# Nanobody design review: a Gemmiger LytR/AlgR family response regulator

The target was a LytR/AlgR family response regulator transcription factor from Gemmiger.

Target sequence: MQRLILYTPLADESRRLQQAVRSRMAAAGDEELQYLSFADAEAAAREIQTNGATLIGWDVSTEAARRALLPARAVCRSAFLLAIAERDTSPLLFLTPGIGPDSLVLRPVEKGEAERAAAEMAAELFRQAADDRRSFVIHSREGNRTVLYSSIYYFEARGRKIYLRLENQEIGFAGTLEQLETRLPPNFRRTHRSFVVNTDKIDRVLLTENTVVLWNGLSVPLSRSYKKEIKELPYG

Starting nanobody, numbered sequentially along the chain: EVQLVESGGGLVQAGGSLRLSCVASGITYPSNFMAWYRQPPGNERDWVATIISDYTFYADSVKGRFTVSRDNAKNTLYLQMNSLEPEDTATYYCWDRRNQIWGQGTLVTVSS

The predicted pose of the binder on its target:
């Protein structure tokens, strides 16, 4: 669930920012954003630490508010943070690694300022959605590794592992092609019991040789049961 | 993949001007937070200027002389440097907060 956590002690500011974000989200047809507003920094920080956040709006004007943010920010570094500040607040107080703002609005936060801040926050949500649709995530003990779908030539099953093929390397991970197919974009198609190919990478299909040739010169097998589907693909 | 490439550096006499450019490639969405830093010979990298959400901030040593700006259509960050002093001699780097990447730098030499 995408979540906006907004801390500001000013009720009018909270309403204006929230309304601007809602208006942007409604225009895009995305209705999966949960809105939580707080006038108390400690309560907002506790909410972030407990349930996380995708977007954060935070009044950084006082030392107490900046201090309250730090432990919440430490566990939610990937969240997009809009800093709300007074014009006379030194930027050295909030342009810091501990706070790490991605966006800024200076008071007074009137309609124009709220609309610009909302546009920036909404653009981040749309970028994340686009990146999620554009990337395959590999989970490992050392952390997650993200690979653009457009860089993947194929997936190959070998034993109990799958090997993702890039231009010059392979990445192995646990799984089955059957589970994988439910996650992949439609341009990835099965050509063989052991191969799922990125059809955007196909140079040509050699039906009599049971082979699919890729733009990087690699070849993958094409079994009889998959020939009809692959033959009918638009490519080239 | 995201890359930043600085250009516009060179040799200039004190009192002169230069305009640095930082072109970003591989970015689908422009970053809201970009900055200029500089590294004088034999010294640590120092903050120069930041642009965040169209607000600009400057180190005291460059206020009134330098202007940061950007052209989102060209994915380019600029640093206009006027009234250059020998103390401004450094390799200048741009930085993109969102992607947490640095450019490779462009050398500015200000002679007396």
């Amino acid at each position: 669930m995408q979540r906006l956590i907004l801390y500001t002690p000013l009720a009018d500011e909270s309403r204006r920012l929230q309304q601007a974000v809602r208006s942007r989200m409604a225009a895009a047809g995305d209705e999966e954003l949960q809105y939580l507003s707080f006038a108390d920094a400690e309560a907002a920080a506790r909410e972030i630490q407990t349930n996380g956040a995708t977007l954060i709006g935070w009044d950084v004007s006082t030392e107490a508010a900046r201090r309250a943010l730090l432990p919440a920010r430490a566990v939610c570094r990937s969240a997009f943070l809009l800093a709300i500040a007074e014009r006379d607040t030194s930027p050295l107080l909030f342009l810091t690694p501990g706070i790490g703002p991605d966006s800024l609005v200076l008071r007074p936060v009137e309609k124009g300022e709220a609309e610009r801040a909302a546009a920036e926050m909404a653009a981040e949500l749309f970028r994340q959605a686009a990146d999620d649709r554009r990337s395959f995530v590999i989970h490992s003990r050392e952390g997650n590794r993200t690979v653009l779908y457009s860089s993947i030539y194929y997936f190959e099953a070998r034993g109990r592992k799958i090997y993702l093929r890039l231009e010059n390397q392979e990445i192995g991970f646990a799984g089955t092609l059957e589970q994988l197919e439910t996650r992949l974009p439609p341009n990835f198609r099965r050509t063989h019991r052991s191969f799922v190919v990125n059809t955007d990478k196909i140079d040509r299909v050699l039906l009599t040789e049971n082979t699919v040739v890729l733009w990087n010169g690699l070849s993958v097998p094409l079994s009889r049961s998959y020939k009809k589907e692959i033959k009918e693909l638009p490519y080239g | 993949e995201v890359q930043l490439v600085e250009s516009g550096g060179g040799l200039v006499q004190a009192g002169g001007s230069l305009r640095l450019s930082c072109v970003a490639s591989g970015i689908t969405y422009p970053s809201n937070f970009m900055a200029w830093y500089r590294q004088p010979p034999g010294n640590e990298r120092d903050w120069v200027a930041t642009i965040i959400s169209d607000y600009t901030f400057y180190a005291d040593s460059v206020k009134g002389r330098f202007t940061v700006s950007r052209d989102n259509a060209k994915n380019t960050l600029y640093l206009q440097m006027n009234s250059l002093e020998p103390e401004d001699t450094a390799t200048y780097y741009c930085w993109d907060r969102r992607n947490q990447i640095w450019g490779q730098g462009t050398l500015v030499t200000v002679s007396s």

All structures and outcomes here were computed, and no binding was measured.

## Step 1: p.Ile52Trp

The binder's Ile52, in CDR2, lay against target Pro101, Asp102, Ser103 and Leu104. Replacing it with tryptophan was predicted to be severely damaging. The variant could not be placed on the target with confidence, so its contacts were unknown. The indole was probably too bulky for this site.

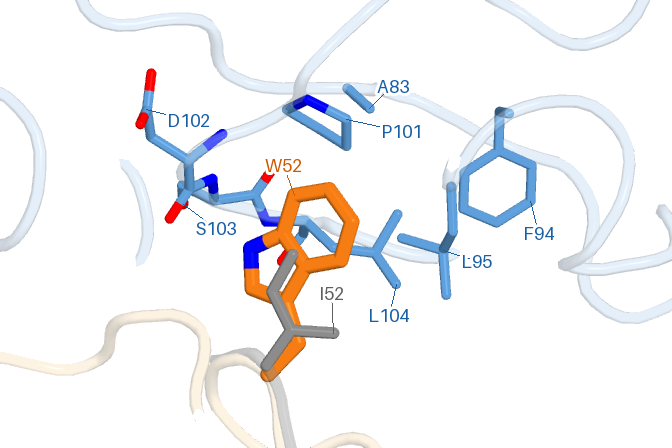
p.Ile52Trp overlaid on the earlier pose near target Leu95 and Pro101 to Leu104, with the old side chain gray, the new one orange and target residues blue. Dashes in these pictures mark polar contacts in a single prediction; the text follows the consensus of the predictions, so the two can differ.

## Step 2: p.Asn32Met

In CDR1, Asn32 rested on target Glu120. Methionine was predicted to be tolerated, leaving the baseline unchanged. It touched target Ser103 as well as Glu120, but binder Ser53 lost its hydrogen bond to Ser103. These and other small rearrangements may have cancelled out.

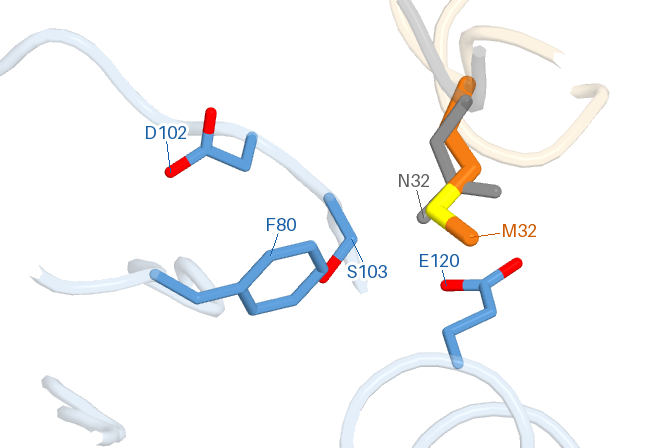
p.Asn32Met beside target Phe80, Ser103 and Glu120.

## Step 3: p.Ser53Thr

Binder Ser53 hydrogen-bonded to target Ser103, Glu120 and the Leu104 backbone, and through its own backbone to Arg116. Threonine was expected to hurt and was not kept. Of those bonds it retained only the one to Ser103, though it still touched Arg116. Its extra methyl group may have crowded a tight polar site.

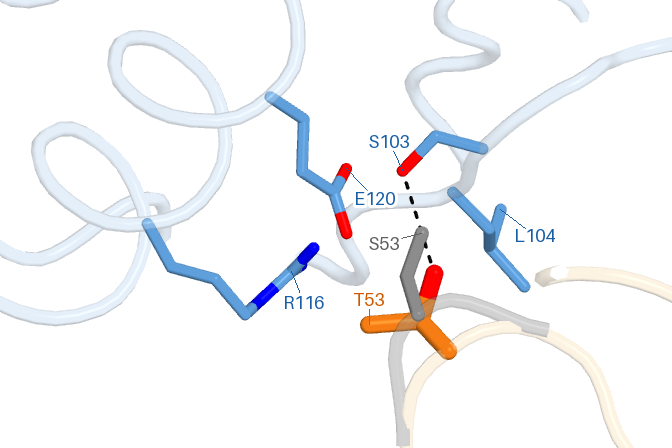
p.Ser53Thr among target Ser103, Leu104, Arg116 and Glu120.

## Step 4: p.Ile52Leu

This edit exchanged Ile52, which covered target Pro101 to Leu104, for its isomer. The result was a predicted loss, and isoleucine stayed. Leucine reached target Pro101, Ser103 and Leu104 but missed Asp102. Since the two side chains are the same size, the site appeared sensitive to where the chain branches.

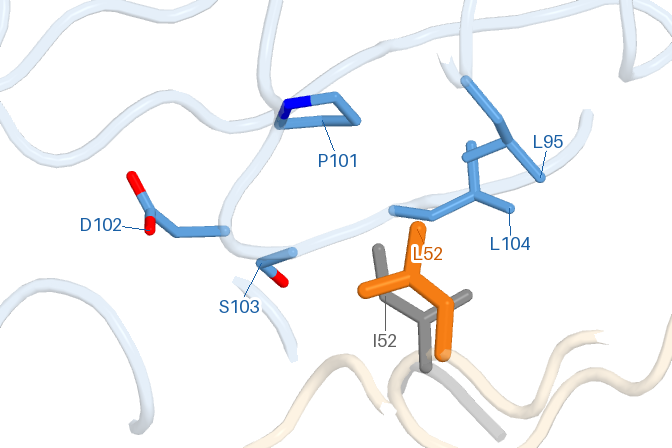
p.Ile52Leu against target Pro101 to Leu104.

## Step 5: p.Asn32Leu

Binder Asn32, in contact with target Glu120, was changed to leucine. The edit was predicted to strengthen binding and entered the baseline. Leu32 kept Glu120 and also met target Phe80, which neither asparagine nor methionine had reached. That nonpolar contact probably outweighed the loss of the bond between binder Ser53 and target Ser103.

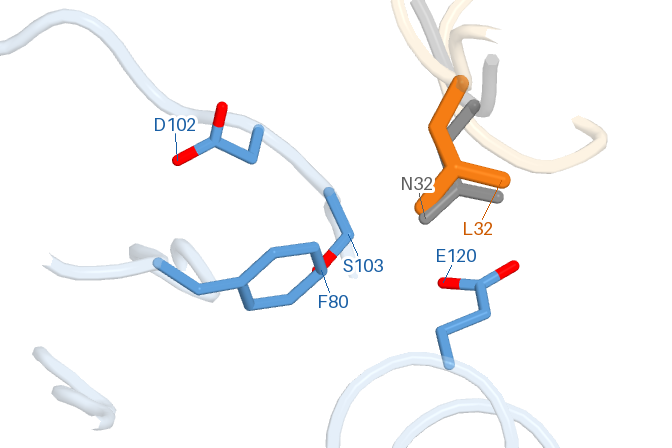
p.Asn32Leu near target Phe80 and Glu120.

## Step 6: p.Gln100Glu

Gln100, in the binder's CDR3, had no consistent contact with the target. Glutamate was predicted to be neutral and was not adopted. It formed no lasting contact either, so the added charge apparently found no partner.

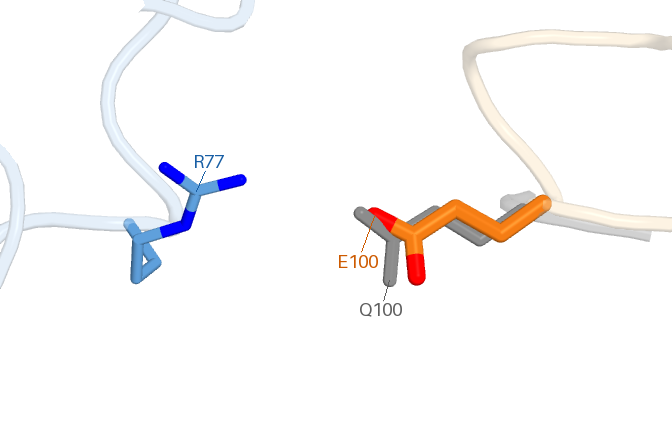
p.Gln100Glu shown with target Arg77.

## Step 7: p.Tyr55Trp

Tyr55 of CDR2 lay along target Leu104, Val105 and Leu106 and hydrogen-bonded to the Leu106 backbone. Tryptophan was predicted to diminish binding, and the baseline stood. It touched target Arg87 and both leucines but gave up Val105 and the hydrogen bond. The larger ring may have fitted poorly against this strand.

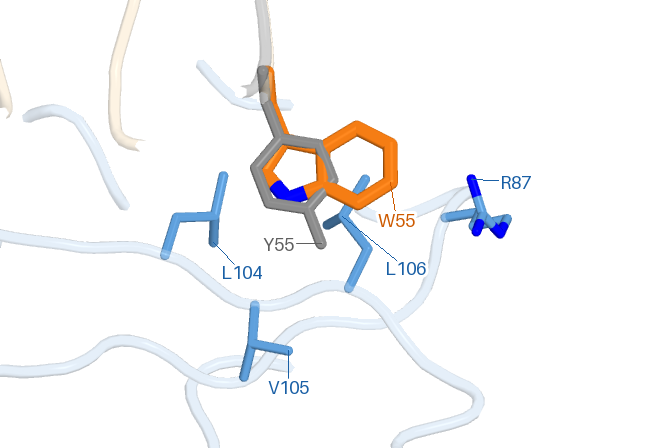
p.Tyr55Trp beside target Arg87 and Leu104 to Leu106.

## Step 8: p.Tyr29Arg

In CDR1, Tyr29 leaned on target Arg127. Arginine was predicted to be tolerated but was not carried forward. It traded that contact for a salt bridge to target Glu124, while binder Arg98 gained one to target Asp102. The new charge pairs seemed only to compensate for the lost packing.

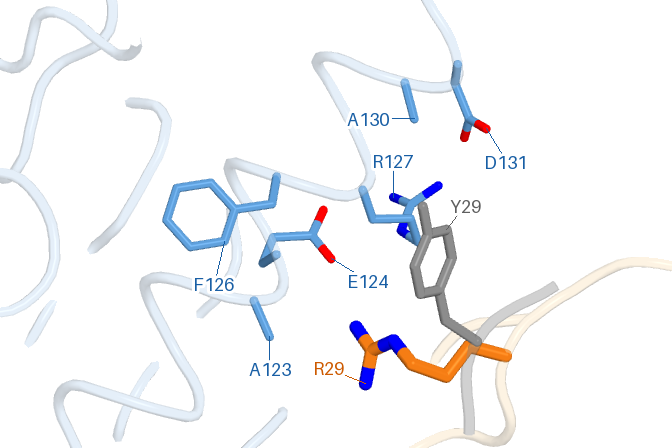
p.Tyr29Arg near target Glu124 and Arg127.

## Step 9: p.Tyr29Glu/p.Tyr55Trp

Two binder tyrosines were replaced: Tyr29, on target Arg127, and Tyr55, along target Leu104 to Leu106. The pair was predicted to be damaging and was dropped. Glu29 made no stable contact. Trp55 sat as in step 7, with an added hydrogen bond to the target's Leu104 backbone. Tryptophan alone had already been unfavorable, so it could account for this result.

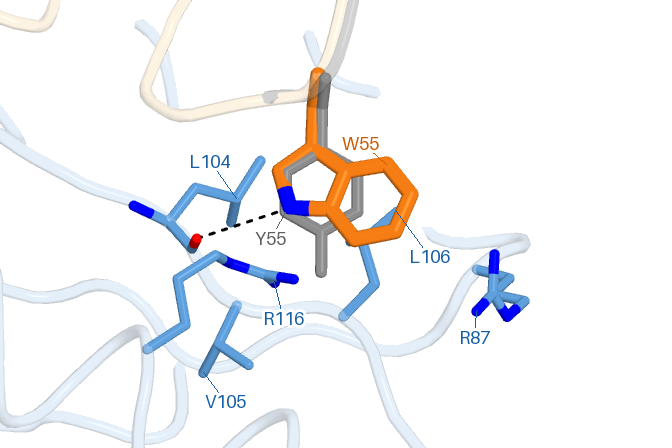
p.Tyr55Trp with target Arg87, Leu104, Leu106 and Arg116.

## Step 10: p.Tyr29Phe

This edit removed the hydroxyl from binder Tyr29, which contacted target Arg127. No appreciable change was predicted, and tyrosine remained. Phe29 held the contact and added target Phe126, suggesting that the hydroxyl contributed little.

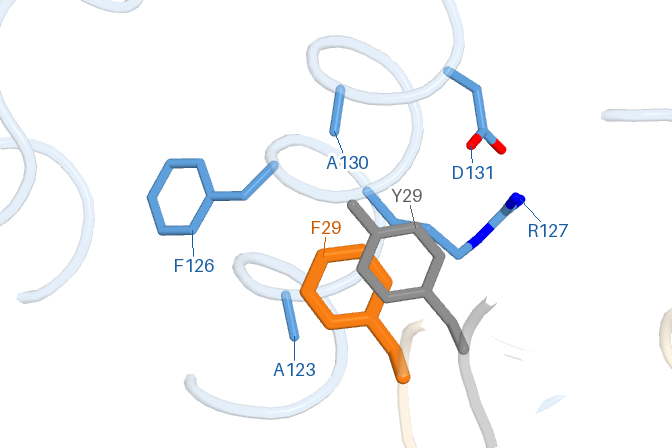
p.Tyr29Phe next to target Phe126 and Arg127.

## Step 11: p.Tyr55Met/p.Phe57Tyr

Binder Tyr55 followed the target's Leu104 to Leu106 strand, while Phe57 sat against target Pro91, Leu95 and Leu104. Changing both produced a large predicted loss, and neither edit was kept. Met55 touched only the strand's leucines, and Tyr57 lost Leu95. A hydroxyl may have been unwelcome in that nonpolar patch, although the two effects could not be separated.

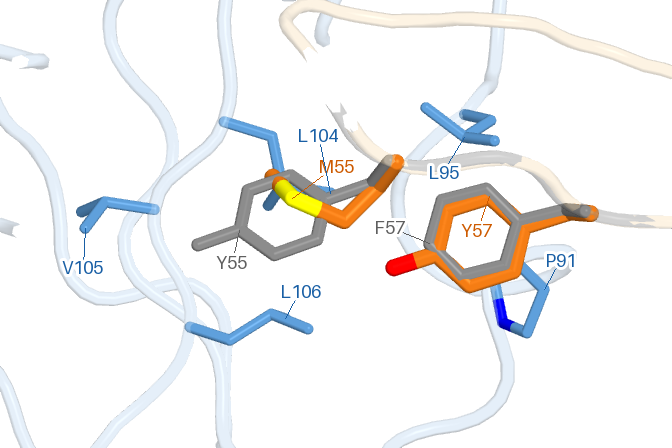
p.Tyr55Met/p.Phe57Tyr against target Pro91, Leu95 and Leu104 to Leu106.

## Step 12: p.Asp54Gly/p.Tyr55Asn

Binder Asp54 only grazed target Arg116, and its neighbor Tyr55 lay along target Leu104 to Leu106. The two smaller residues were predicted to be tolerated, and the baseline did not change. Gly54 had no steady contact, Asn55 touched target Leu104 and Leu106, and binder Arg97 gained a hydrogen bond to the target's Pro101 backbone. The ring at 55 thus seemed dispensable here, perhaps because removing Asp54 offset its loss.

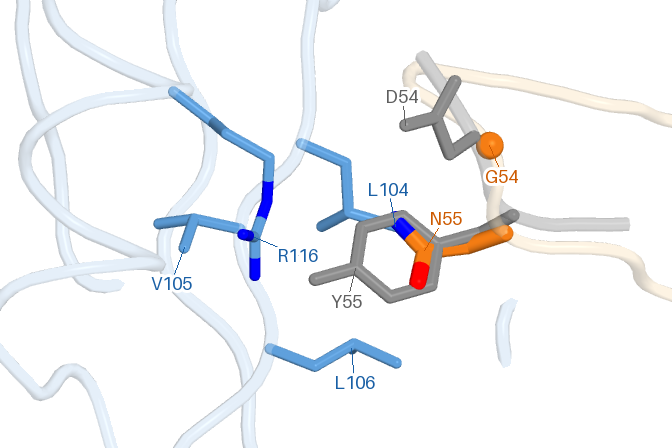
p.Asp54Gly/p.Tyr55Asn near target Leu104, Leu106 and Arg116.

## Step 13: p.Leu32Asn/p.Phe57Ile

Binder Leu32, on target Phe80 and Glu120, reverted to asparagine, and Phe57, on target Pro91, Leu95 and Leu104, became isoleucine. The combination was predicted to weaken binding greatly and was discarded. Asn32 lost Phe80, and Ile57 reached only Pro91. Undoing step 5 probably explained part of the drop, and the reduced coverage at 57 may have explained the rest.

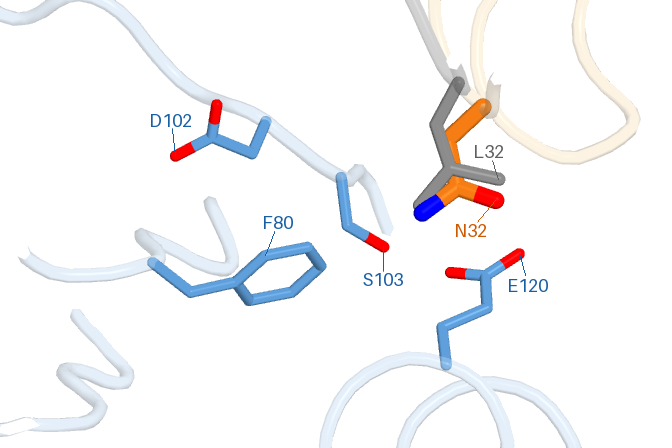
p.Leu32Asn beside target Phe80 and Glu120.

## Step 14: p.Tyr55Arg

Arginine replaced binder Tyr55, which packed along target Leu104 to Leu106 and bonded to the Leu106 backbone. This was expected to hurt, so tyrosine was retained. Arg55 touched Leu106 and formed a salt bridge with target Glu113, but came close to target Arg87 and Arg116. In this setting, the bridge may not have made up for the repulsion and reduced strand contact.

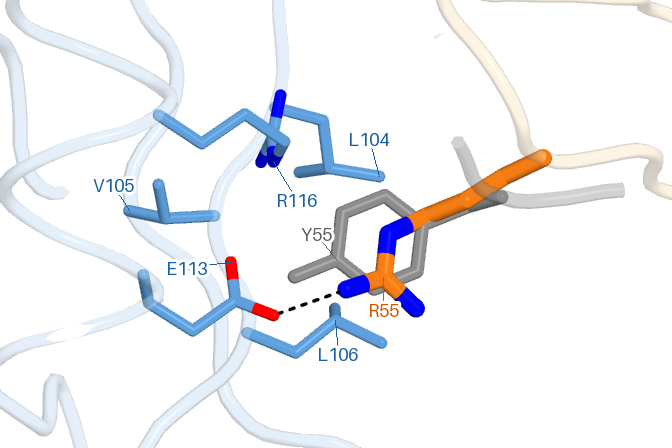
p.Tyr55Arg with target Leu106, Glu113 and Arg116.

## Step 15: p.Asp54Ile

Binder Asp54, in marginal contact with target Arg116, became isoleucine. The edit was predicted to be advantageous and joined Leu32 in the baseline. Ile54 packed against Arg116, although binder Ser53 lost its bond to the target's Leu104 backbone. Arginine has a long aliphatic stem, and covering it was plausibly worth more than a poorly placed opposite charge.

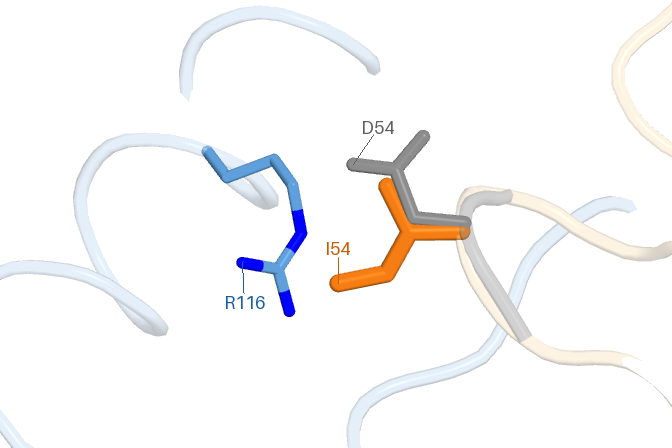
p.Asp54Ile against target Arg116.

## Step 16: p.Phe33Met/p.Tyr55Arg

Phe33 of CDR1 contacted target Leu95 and Pro101. Binder Tyr55 lay along target Leu104 to Leu106, hydrogen-bonding to the Leu106 backbone and now also to Arg116. Together, the edits were predicted to boost binding, and both were carried forward.

Met33 touched target Asp102 instead, and Arg55 made the same contacts as in step 14. Binder Arg97 gained packing against target Pro101 and Asp102 and a hydrogen bond to the Arg77 backbone. The slimmer methionine may have made room for Arg97, or Ile54 may have made Arg55 more acceptable. Methionine was never tried alone, so neither edit could take the credit.

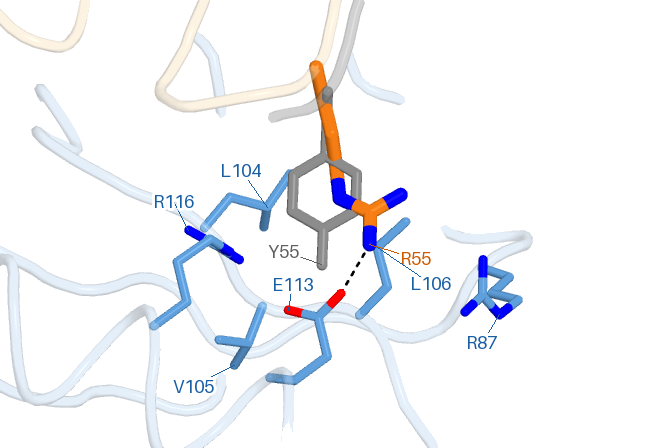
p.Tyr55Arg among target Arg87, Leu106, Glu113 and Arg116.

## Step 17: p.Tyr29Ser/p.Arg97Tyr

Binder Tyr29 rested on target Arg127. Arg97, in CDR3, covered target Gly100 to Asp102, formed a salt bridge with Asp102 and bonded to the Arg77 backbone, despite the nearby positive charges of Arg73 and Arg77. The double edit was predicted to be severely damaging and was not kept.

The pose shifted. Ser29 hydrogen-bonded to target Arg127, Tyr97 touched only target Leu95, and binder Gln100 lost the hydrogen bonds it had by then formed with target Arg77. Given the earlier tolerance at position 29, removing Arg97 was the likelier cause, though this was not isolated.

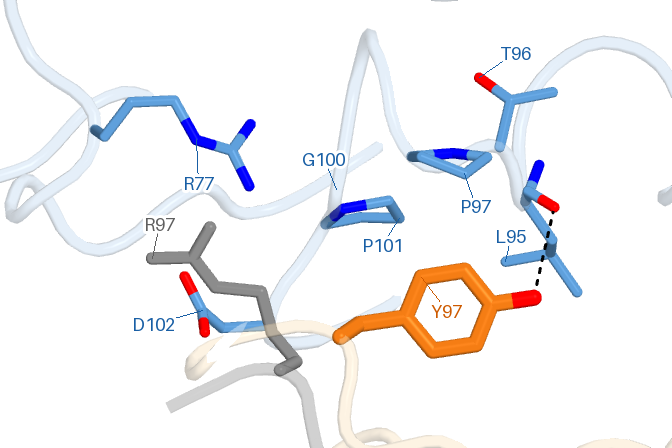
p.Arg97Tyr near target Arg77, Leu95 and Gly100 to Asp102.

## The final design

The best design came from step 16 and carried p.Asn32Leu/p.Phe33Met/p.Asp54Ile/p.Tyr55Arg. It showed a large predicted gain over the start, with a confidently modelled interface.

Final sequence: EVQLVESGGGLVQAGGSLRLSCVASGITYPSLMMAWYRQPPGNERDWVATIISIRTFYADSVKGRFTVSRDNAKNTLYLQMNSLEPEDTATYYCWDRRNQIWGQGTLVTVSS

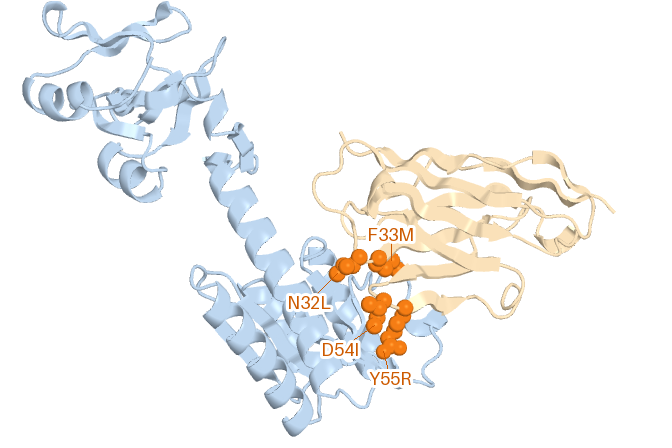
The final complex, with the target pale blue, the binder pale orange and side chains that differ from the start as orange spheres.

## What this target wants from a binder

The predictions favored a close fit to the target's Pro91 to Leu106 region. Binder Ile52 covered Pro101 to Leu104, and Phe57 spanned Pro91, Leu95 and Leu104. Binder Tyr37, Trp47, Trp95 and Trp102, all left unedited, added aromatic packing on target Pro91, Leu92 and Pro97.

Around this core, the predictions favored branched nonpolar side chains at binder positions 32 and 54, with leucine reaching target Phe80 and isoleucine lying on Arg116. Polar anchoring came from a small serine at 53, bonded to target Arg116 and Glu120, and from binder Arg97 and Arg98, paired with target Asp102 and Glu124. Arginine at 55, facing target Glu113, was favored only alongside Met33 and Ile54. Position 29 accepted tyrosine, phenylalanine or arginine.

The predictions argued against leucine or tryptophan at binder position 52, threonine at 53 and tryptophan at 55. Replacing Phe57 or Arg97 also looked risky, although that evidence came only from paired edits.